Designing a minibinder against a Lysobacter lumazine-binding family protein

The surface this binder covers is made of a short helix, several strands and the loops around them. It belongs to a lumazine-binding family protein from Lysobacter, and it mixes tyrosines and small nonpolar residues with serines, charged side chains and exposed backbone. Every structure and outcome here is a computed prediction, and none has been measured in an experiment.

Target sequence: MLASALVLLLPWCGAAAQAQAAPSPEANKLVPTASAEDYAAVRKVLDRYIEAGRQGKSELMRTAFLPQATIHGLAPDGSLSGGPIRSLFDYIDSAPAAKQLQAQIVSIEIVGSVAQVRVESDHWNGARYSDLFQLLKVGGEWKILSKIYHTH

Starting binder sequence: SLKSLFIESTDEINNIASDSNRDLRMELVKELRTRLSKVFKKYDDDDDDDDDDDDDDDDDDRVTLRFKKDHLFNRLDNLERQIQEEEEEEEQ

Modelled complex:
Amino acid sequence: MLASALVLLLPWCGAAAQAQAAPSPEANKLVPTASAEDYAAVRKVLDRYIEAGRQGKSELMRTAFLPQATIHGLAPDGSLSGGPIRSLFDYIDSAPAAKQLQAQIVSIEIVGSVAQVRVESDHWNGARYSDLFQLLKVGGEWKILSKIYHTH
Amino acid sequence: SLKSLFIESTDEINNIASDSNRDLRMELVKELRTRLSKVFKKYDDDDDDDDDDDDDDDDDDRVTLRFKKDHLFNRLDNLERQIQEEEEEEEQ
Repeated sequence: MLASALVLLLPWCGAAAQAQAAPSPEANKLVPTASAEDYAAVRKVLDRYIEAGRQGKSELMRTAFLPQATIHGLAPDGSLSGGPIRSLFDYIDSAPAAKQLQAQIVSIEIVGSVAQVRVESDHWNGARYSDLFQLLKVGGEWKILSKIYHTH
Repeated sequence: SLKSLFIESTDEINNIASDSNRDLRMELVKELRTRLSKVFKKYDDDDDDDDDDDDDDDDDDRVTLRFKKDHLFNRLDNLERQIQEEEEEEEQ
């Protein structure tokens, strides 16, 4: 009944100290969600999109998008406009080069293999757009899966 | 052609937007909207004509045409709104 001080003190105190040790500092560190290289890679993907608009050549942006990518916005009557990403490619090839285009990547958010980016564009052939992009890192490469836009 | 229609219409919108004669700008926007409405209505009504079955005549061409139409009319609506806002500011 009297548990020997030896049994309670030695193995349990050692085990309790081991079991109650604070998690290691490495275990408590916040793992970065993205590296500087990821942000630079995502920016380069969006730069291809922007440059394609500036030159009026969809071939400059095609590899920035997944084949399954989509583009959507609202039509003037509030209905859904867009669909497959080739609608964007045709739009770019059908418009004059936007030589005056001023585009700013306003934010880049990356979580693991997912990213979203906001681009504000002005002087796009006389128009102003706000774009939200969603991207995936597939096979080590960042690619756009979705673009939604607002025409100002 | 539809491609040249889109380019020419985009240029016309931009020319209207930069015109210094504000009253003329509103008239030109309304006139352009009427012309484009008739052109795009004709394409909607004449789908089964084969003017469009040469090199890339498929259902996807209708989607891309609708997408371009929506962009042009969004631009016209926004331009008209901007002209009206400028007129209201000057009347104060």

The 92-residue binder meets the target with its first and third helices. The first lies along target residues D93 to P96, while the third runs from the target's R86, past Y91, to H152. Substitutions always refer to the binder, and each variant is built from and compared with the running best, initially the starting design.

Do E31K and R66Q undermine what the running best already does well? No, the variant is predicted to keep pace. Position 31 in the binder's second helix and position 66 in its third make no lasting target contact before or after, which probably explains why changing their charges matters so little. The starting design stays.

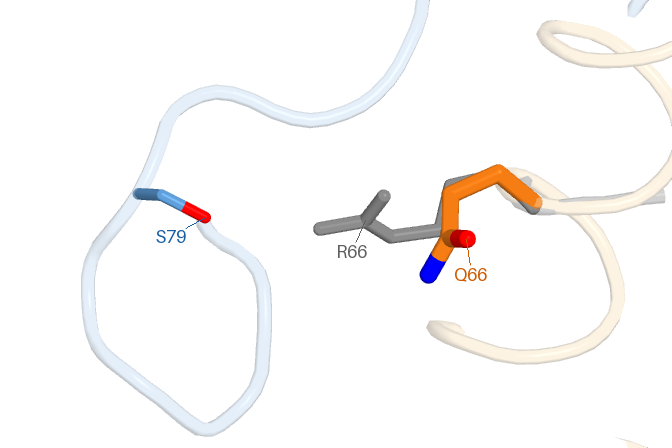
R66Q near target S79, with the old side chain in gray, the new one in orange and the target in blue. The close-ups each come from a single predicted structure, whose polar contacts are dashed; the text counts only contacts that most of the models share.

Would you expect N14E to help the binder engage the target? No, predicted engagement seems unaffected. In the first helix, N14 hydrogen bonds to the backbone of target N125, whereas glutamate only rests against that residue. The bond appears dispensable, though a new one between binder T64 and target S87 may compensate. The substitution is not kept.

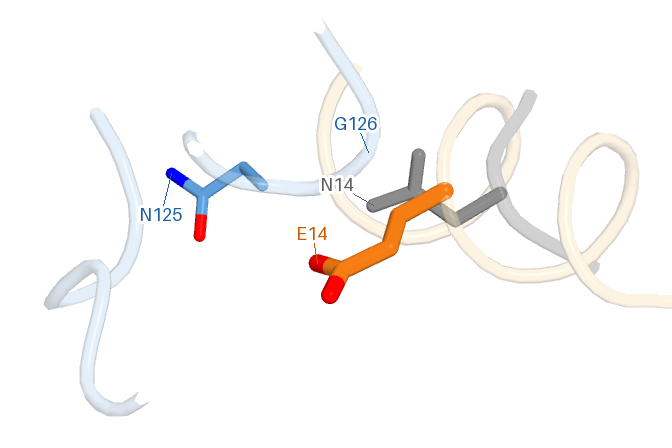
N14E beside target N125 and G126.

Should you prioritize F6T and D61E when choosing binders to make? There is no particular reason to, as predicted binding is about the same. F6 in the first helix leans on target S94, and the smaller threonine reaches both S94 and Y91. In the third helix, D61 grazes target R86, while glutamate has no persistent partner. New hydrogen bonds to target S79, S87 and S94 bring no net benefit, and neither substitution is kept.

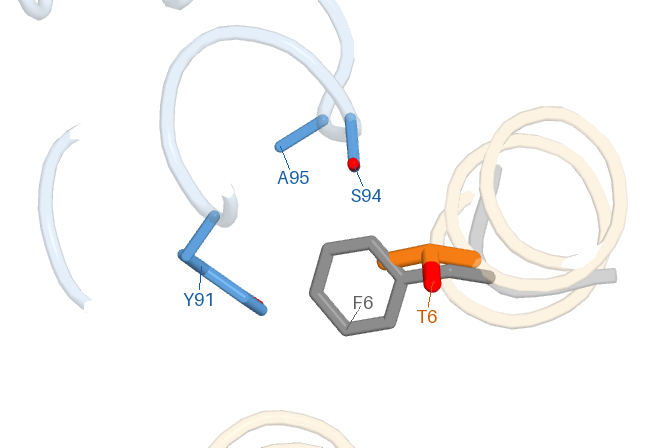
F6T with target Y91, S94 and A95.

Would I7E, L24A, V63D and F73R make the binder better? Probably not; it looks far worse, and no reliable bound arrangement is predicted. In the running best, I7 sits against target A95 and P96. V63 brushes target G82, P84 and S87, F73 brushes target P76, and L24 in the second helix is off the interface. Putting charges on three nonpolar positions facing the target is a plausible cause, but no single substitution can be blamed. All are dropped.

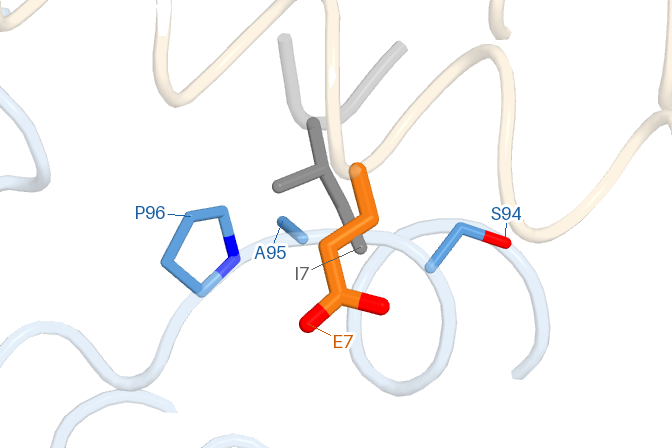
I7E with target S94, A95 and P96.

Does V63T undermine the running best? No, it is predicted to hold level. Threonine is close to valine in shape and makes the same glancing contact with target G82, P84 and S87. This third-helix position seems to tolerate a small polar group without profiting from it, so valine stays.

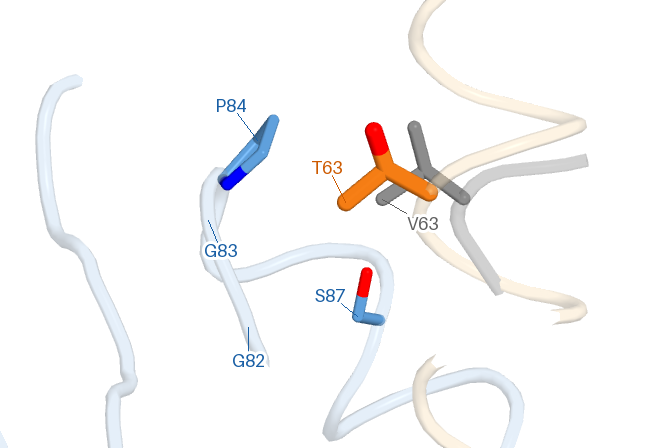
V63T with target G82, G83, P84 and S87.

Would you expect D60W, D70E, H71W and R81N to help engagement? No, they should hinder it severely, and the prediction yields no trustworthy complex. All four lie in the third helix. D60 had formed a salt bridge with target R86, and D70 had hydrogen bonded to target S81 beside A75 and P76. H71 had nestled among target Y91, Y129 and Y149, with R81 just reaching target H152. Tryptophan cannot replace the salt bridge and may crowd the tyrosines, while the longer glutamate may overshoot the serine. These causes cannot be separated, and the variant is set aside.

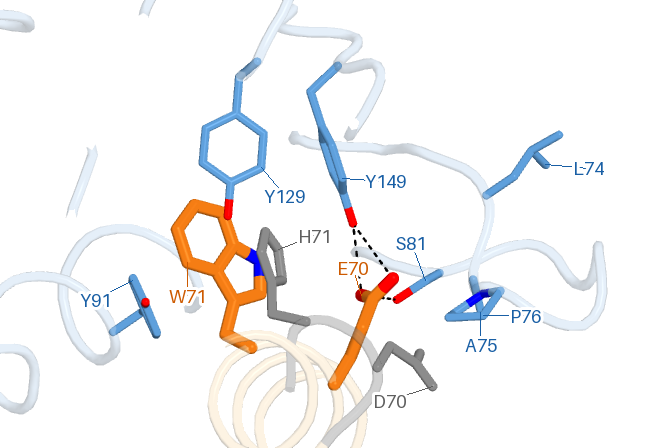
D70E and H71W with target A75, P76, S81, Y91, Y129 and Y149.

Should you prioritize F67M? Yes, predicted binding rises. In the middle of the contacting stretch of the third helix, F67 touches target I71, G82, S87, Y91 and Y149. Methionine instead settles against target L88 and Y91. Its flexible, nonpolar chain may let the helix seat better than a rigid ring does, and binder D61 now hydrogen bonds to target S87 while binder V63 meets target G82. The gain comes despite lost first-helix hydrogen bonds and D61 approaching the like-charged target D90. This variant becomes the running best.

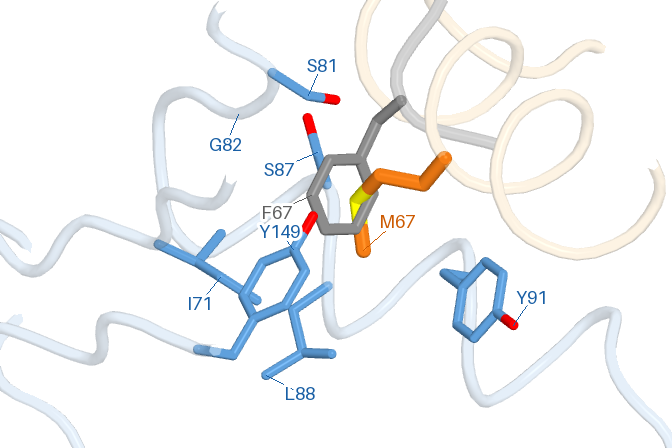
F67M with target I71, G82, S87, L88, Y91 and Y149.

Would D70S and N74Q make the binder better? Probably not; the prediction is far worse. Serine at 70 keeps contact with target P76 but loses A75 and the hydrogen bond to S81, perhaps because it is too short. One turn along the helix, glutamine at 74 touches target T151 and H152 but lacks asparagine's bond to the H152 backbone. Either loss could matter, and both substitutions are discarded.

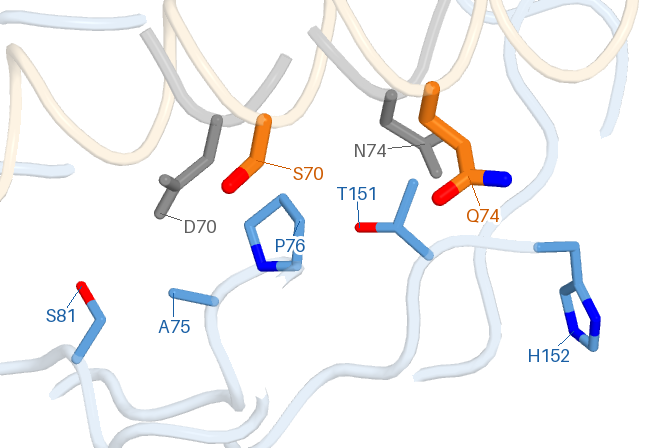
D70S and N74Q with target A75, P76, S81, T151 and H152.

Does D55S undermine the running best? No, the two are predicted to perform about equally. Position 55 lies in an acidic binder loop, where neither aspartate nor serine holds any contact with the target. The running best is unchanged.

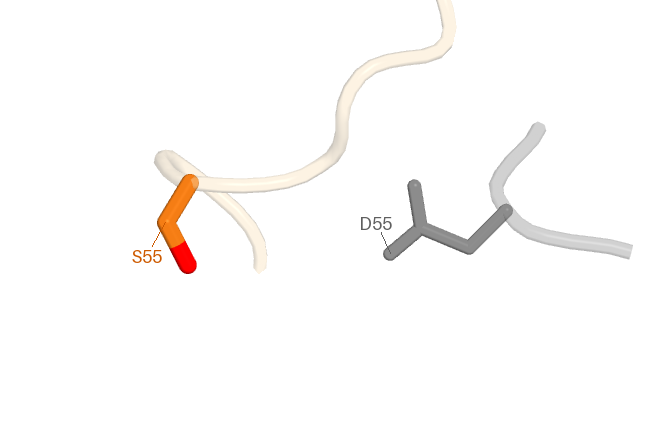
D55S, with the old binder laid onto the new pose and no target residue close enough to draw.

Would you expect D61G, M67I, R75H and N78D to help engagement? No, they should hinder it greatly, with no dependable binding mode predicted. Each alters a third-helix contact: D61 with target R86 and S87, M67 with L88 and Y91, R75 with the N125 backbone, and N78 with the H152 backbone. Glycine can loosen a helix, isoleucine is stiffer than methionine, histidine is shorter than arginine, and aspartate lacks asparagine's hydrogen bond donor. Any of these could contribute, and none is carried forward.

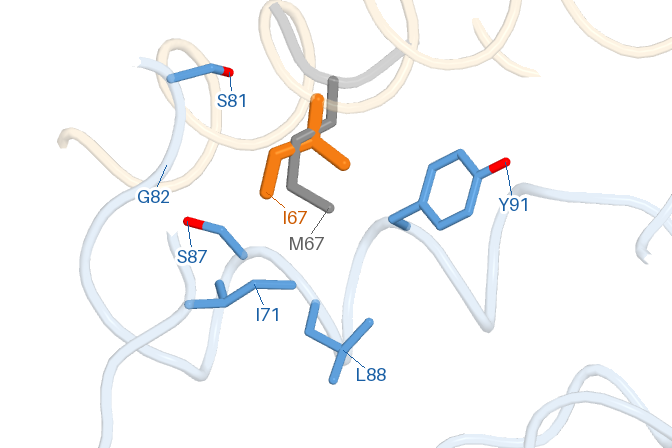
M67I with target I71, S81, G82, S87, L88 and Y91.

Should you prioritize T10V and T64V? Yes, the pair raises predicted binding. Each replaces a hydroxyl with a methyl group. In the first helix, T10 only skims target P96, whereas valine rests firmly on its nonpolar ring. In the third, T64 bonds to the target's S87 backbone and touches D90 and Y91, while valine gives up the bond and lies against S87 and Y91. Binder F6 also gains contact with P96, and binder H71 bonds to the target's N125 backbone. Better nonpolar fit is a likely reason, though the credit belongs to the pair. Both join the running best.

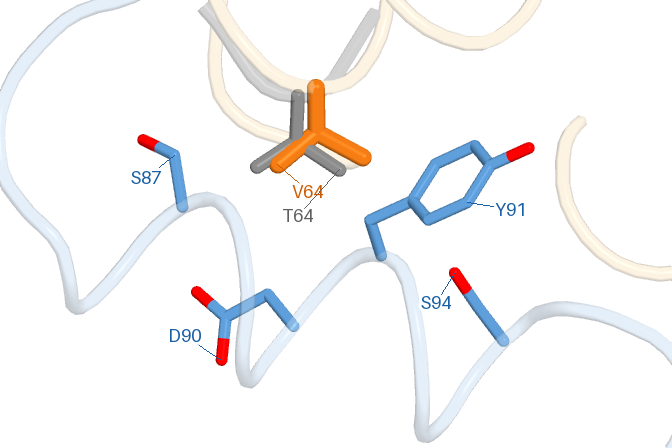
T64V with target S87, D90, Y91 and S94.

Would F6H, K30A, D60N and E87A make the binder better? Probably, yes; predicted binding improves. Histidine at 6 keeps phenylalanine's contacts with target Y91, A95 and P96, and binder positions 30 and 87 stay clear of the target. The main visible change is at 60. Aspartate there has come to make only a faint contact with target S94, but asparagine lies against target R86 and S87 and hydrogen bonds to S87 and D90. A neutral amide can donate a bond to D90, which an aspartate would repel. That makes D60N an appealing explanation, although it is not tested alone. All four enter the running best.

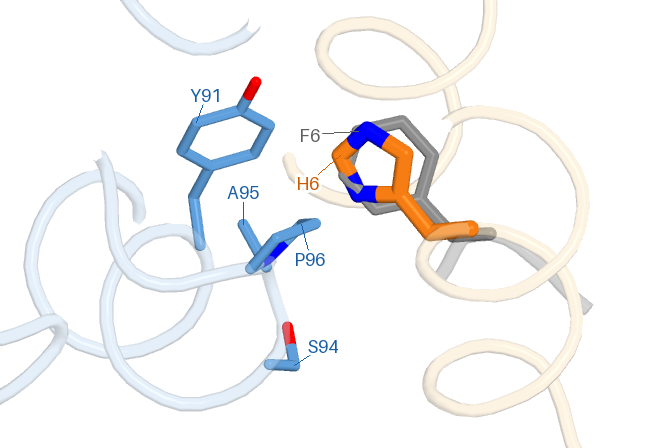
F6H with target Y91, S94, A95 and P96.

Does N74Q on its own undermine the running best? No, it keeps pace in the prediction. Glutamine retains contact with target T151 and loses the bond to the H152 backbone at little apparent cost. This points to D70S as the likelier cause of the earlier pair's decline, though the surrounding binder has since changed. Asparagine stays.

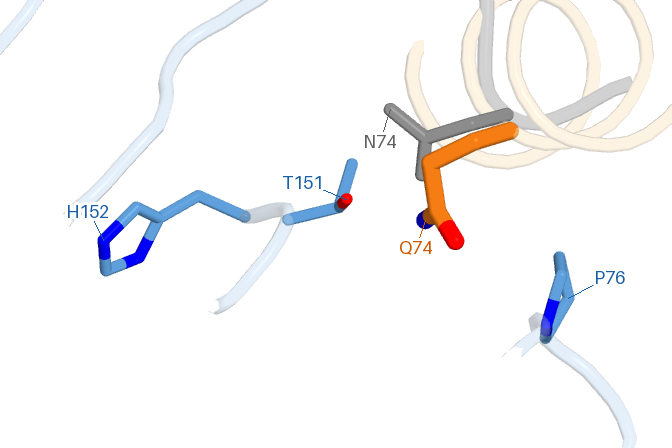
N74Q with target P76, T151 and H152.

Would you expect V64A, R66K, N74T and R75G to help engagement? No, they should hinder it sharply. Alanine at 64 trades target S87 for D90 and Y91. R66 by now forms a salt bridge with target D77 and a hydrogen bond to S79; lysine bonds to S79 and S81 but loses the bridge. Threonine at 74 keeps target T151 without the H152 bond, and glycine at 75 gives up target N125 and G126 entirely. Binder N60 also loses bonds to target D90 and the S87 backbone. The third helix seems to loosen along its length, and the variant is rejected.

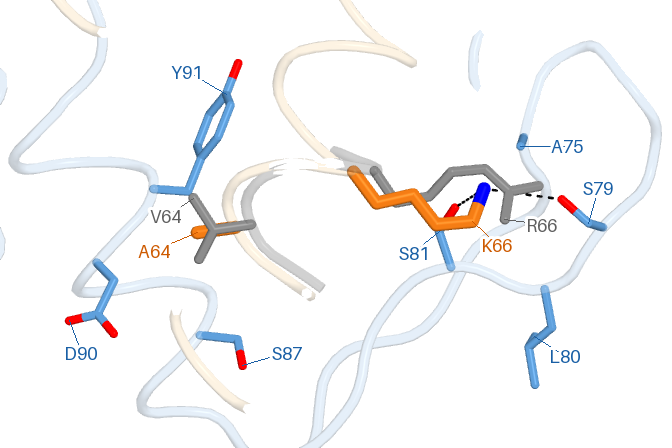
R66K and V64A with target S79, S81, S87, D90 and Y91.

Should you prioritize N60P, V63F, R66Q and R75L? No, predicted binding falls. Proline at 60 loses all of asparagine's contacts. Glutamine at 66 gives up target D77 and S79 and merely brushes A75 and S81. Leucine at 75 touches target G126 and A127 but cannot make arginine's hydrogen bond to the N125 backbone. Phenylalanine at 63 adds target I71 and Y149 to valine's G82 and S87, yet that extra contact apparently cannot offset the polar losses. None of these is kept.

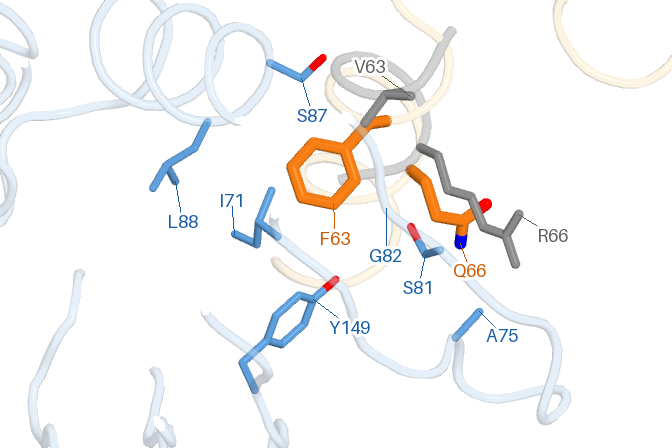
V63F and R66Q with target I71, A75, S81, G82, S87 and Y149.

The best design overall carries F6H, T10V, K30A, D60N, T64V, F67M and E87A. It is predicted to bind far better than the start, with a confidently modelled interface.

Final binder sequence: SLKSLHIESVDEINNIASDSNRDLRMELVAELRTRLSKVFKKYDDDDDDDDDDDDDDDDNDRVVLRMKKDHLFNRLDNLERQIQEEAEEEEQ

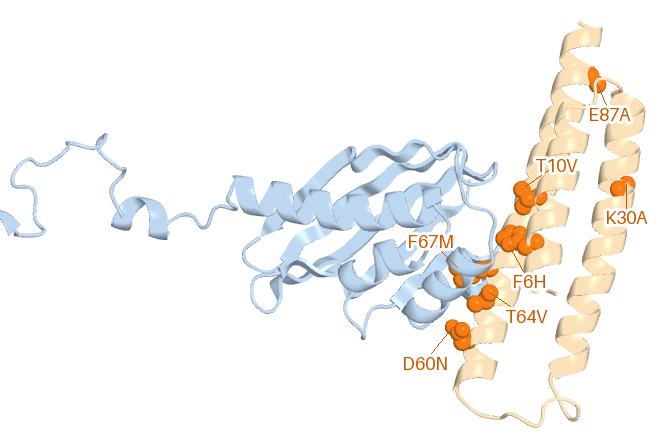
The final complex, with the target in pale blue, the binder in pale orange and side chains that differ from the start as orange spheres.

Against this target, the predictions favor a compact nonpolar center on the binder's third helix, with V63, V64 and M67 covering target G82, S87 and Y91. Methionine in place of phenylalanine at 67 is the one gain traced to a single substitution. On the first helix, they favor nonpolar I7 and V10 against target P96, while position 6 appears to accept a ring or a threonine.

Around that center, they favor polar side chains matched to target partners: an amide at 60 for S87 and D90, arginine at 66 for D77 and S79, aspartate at 70 for S81, and H71, R75 and N78 for the backbone of N125 and H152. Position 74 takes either asparagine or glutamine. The predictions discourage charges on the nonpolar contacts, tryptophan at 60 or 71, and replacing D70 or R75, though each warning rests on variants with several substitutions. Changes confined to positions away from the target make little predicted difference.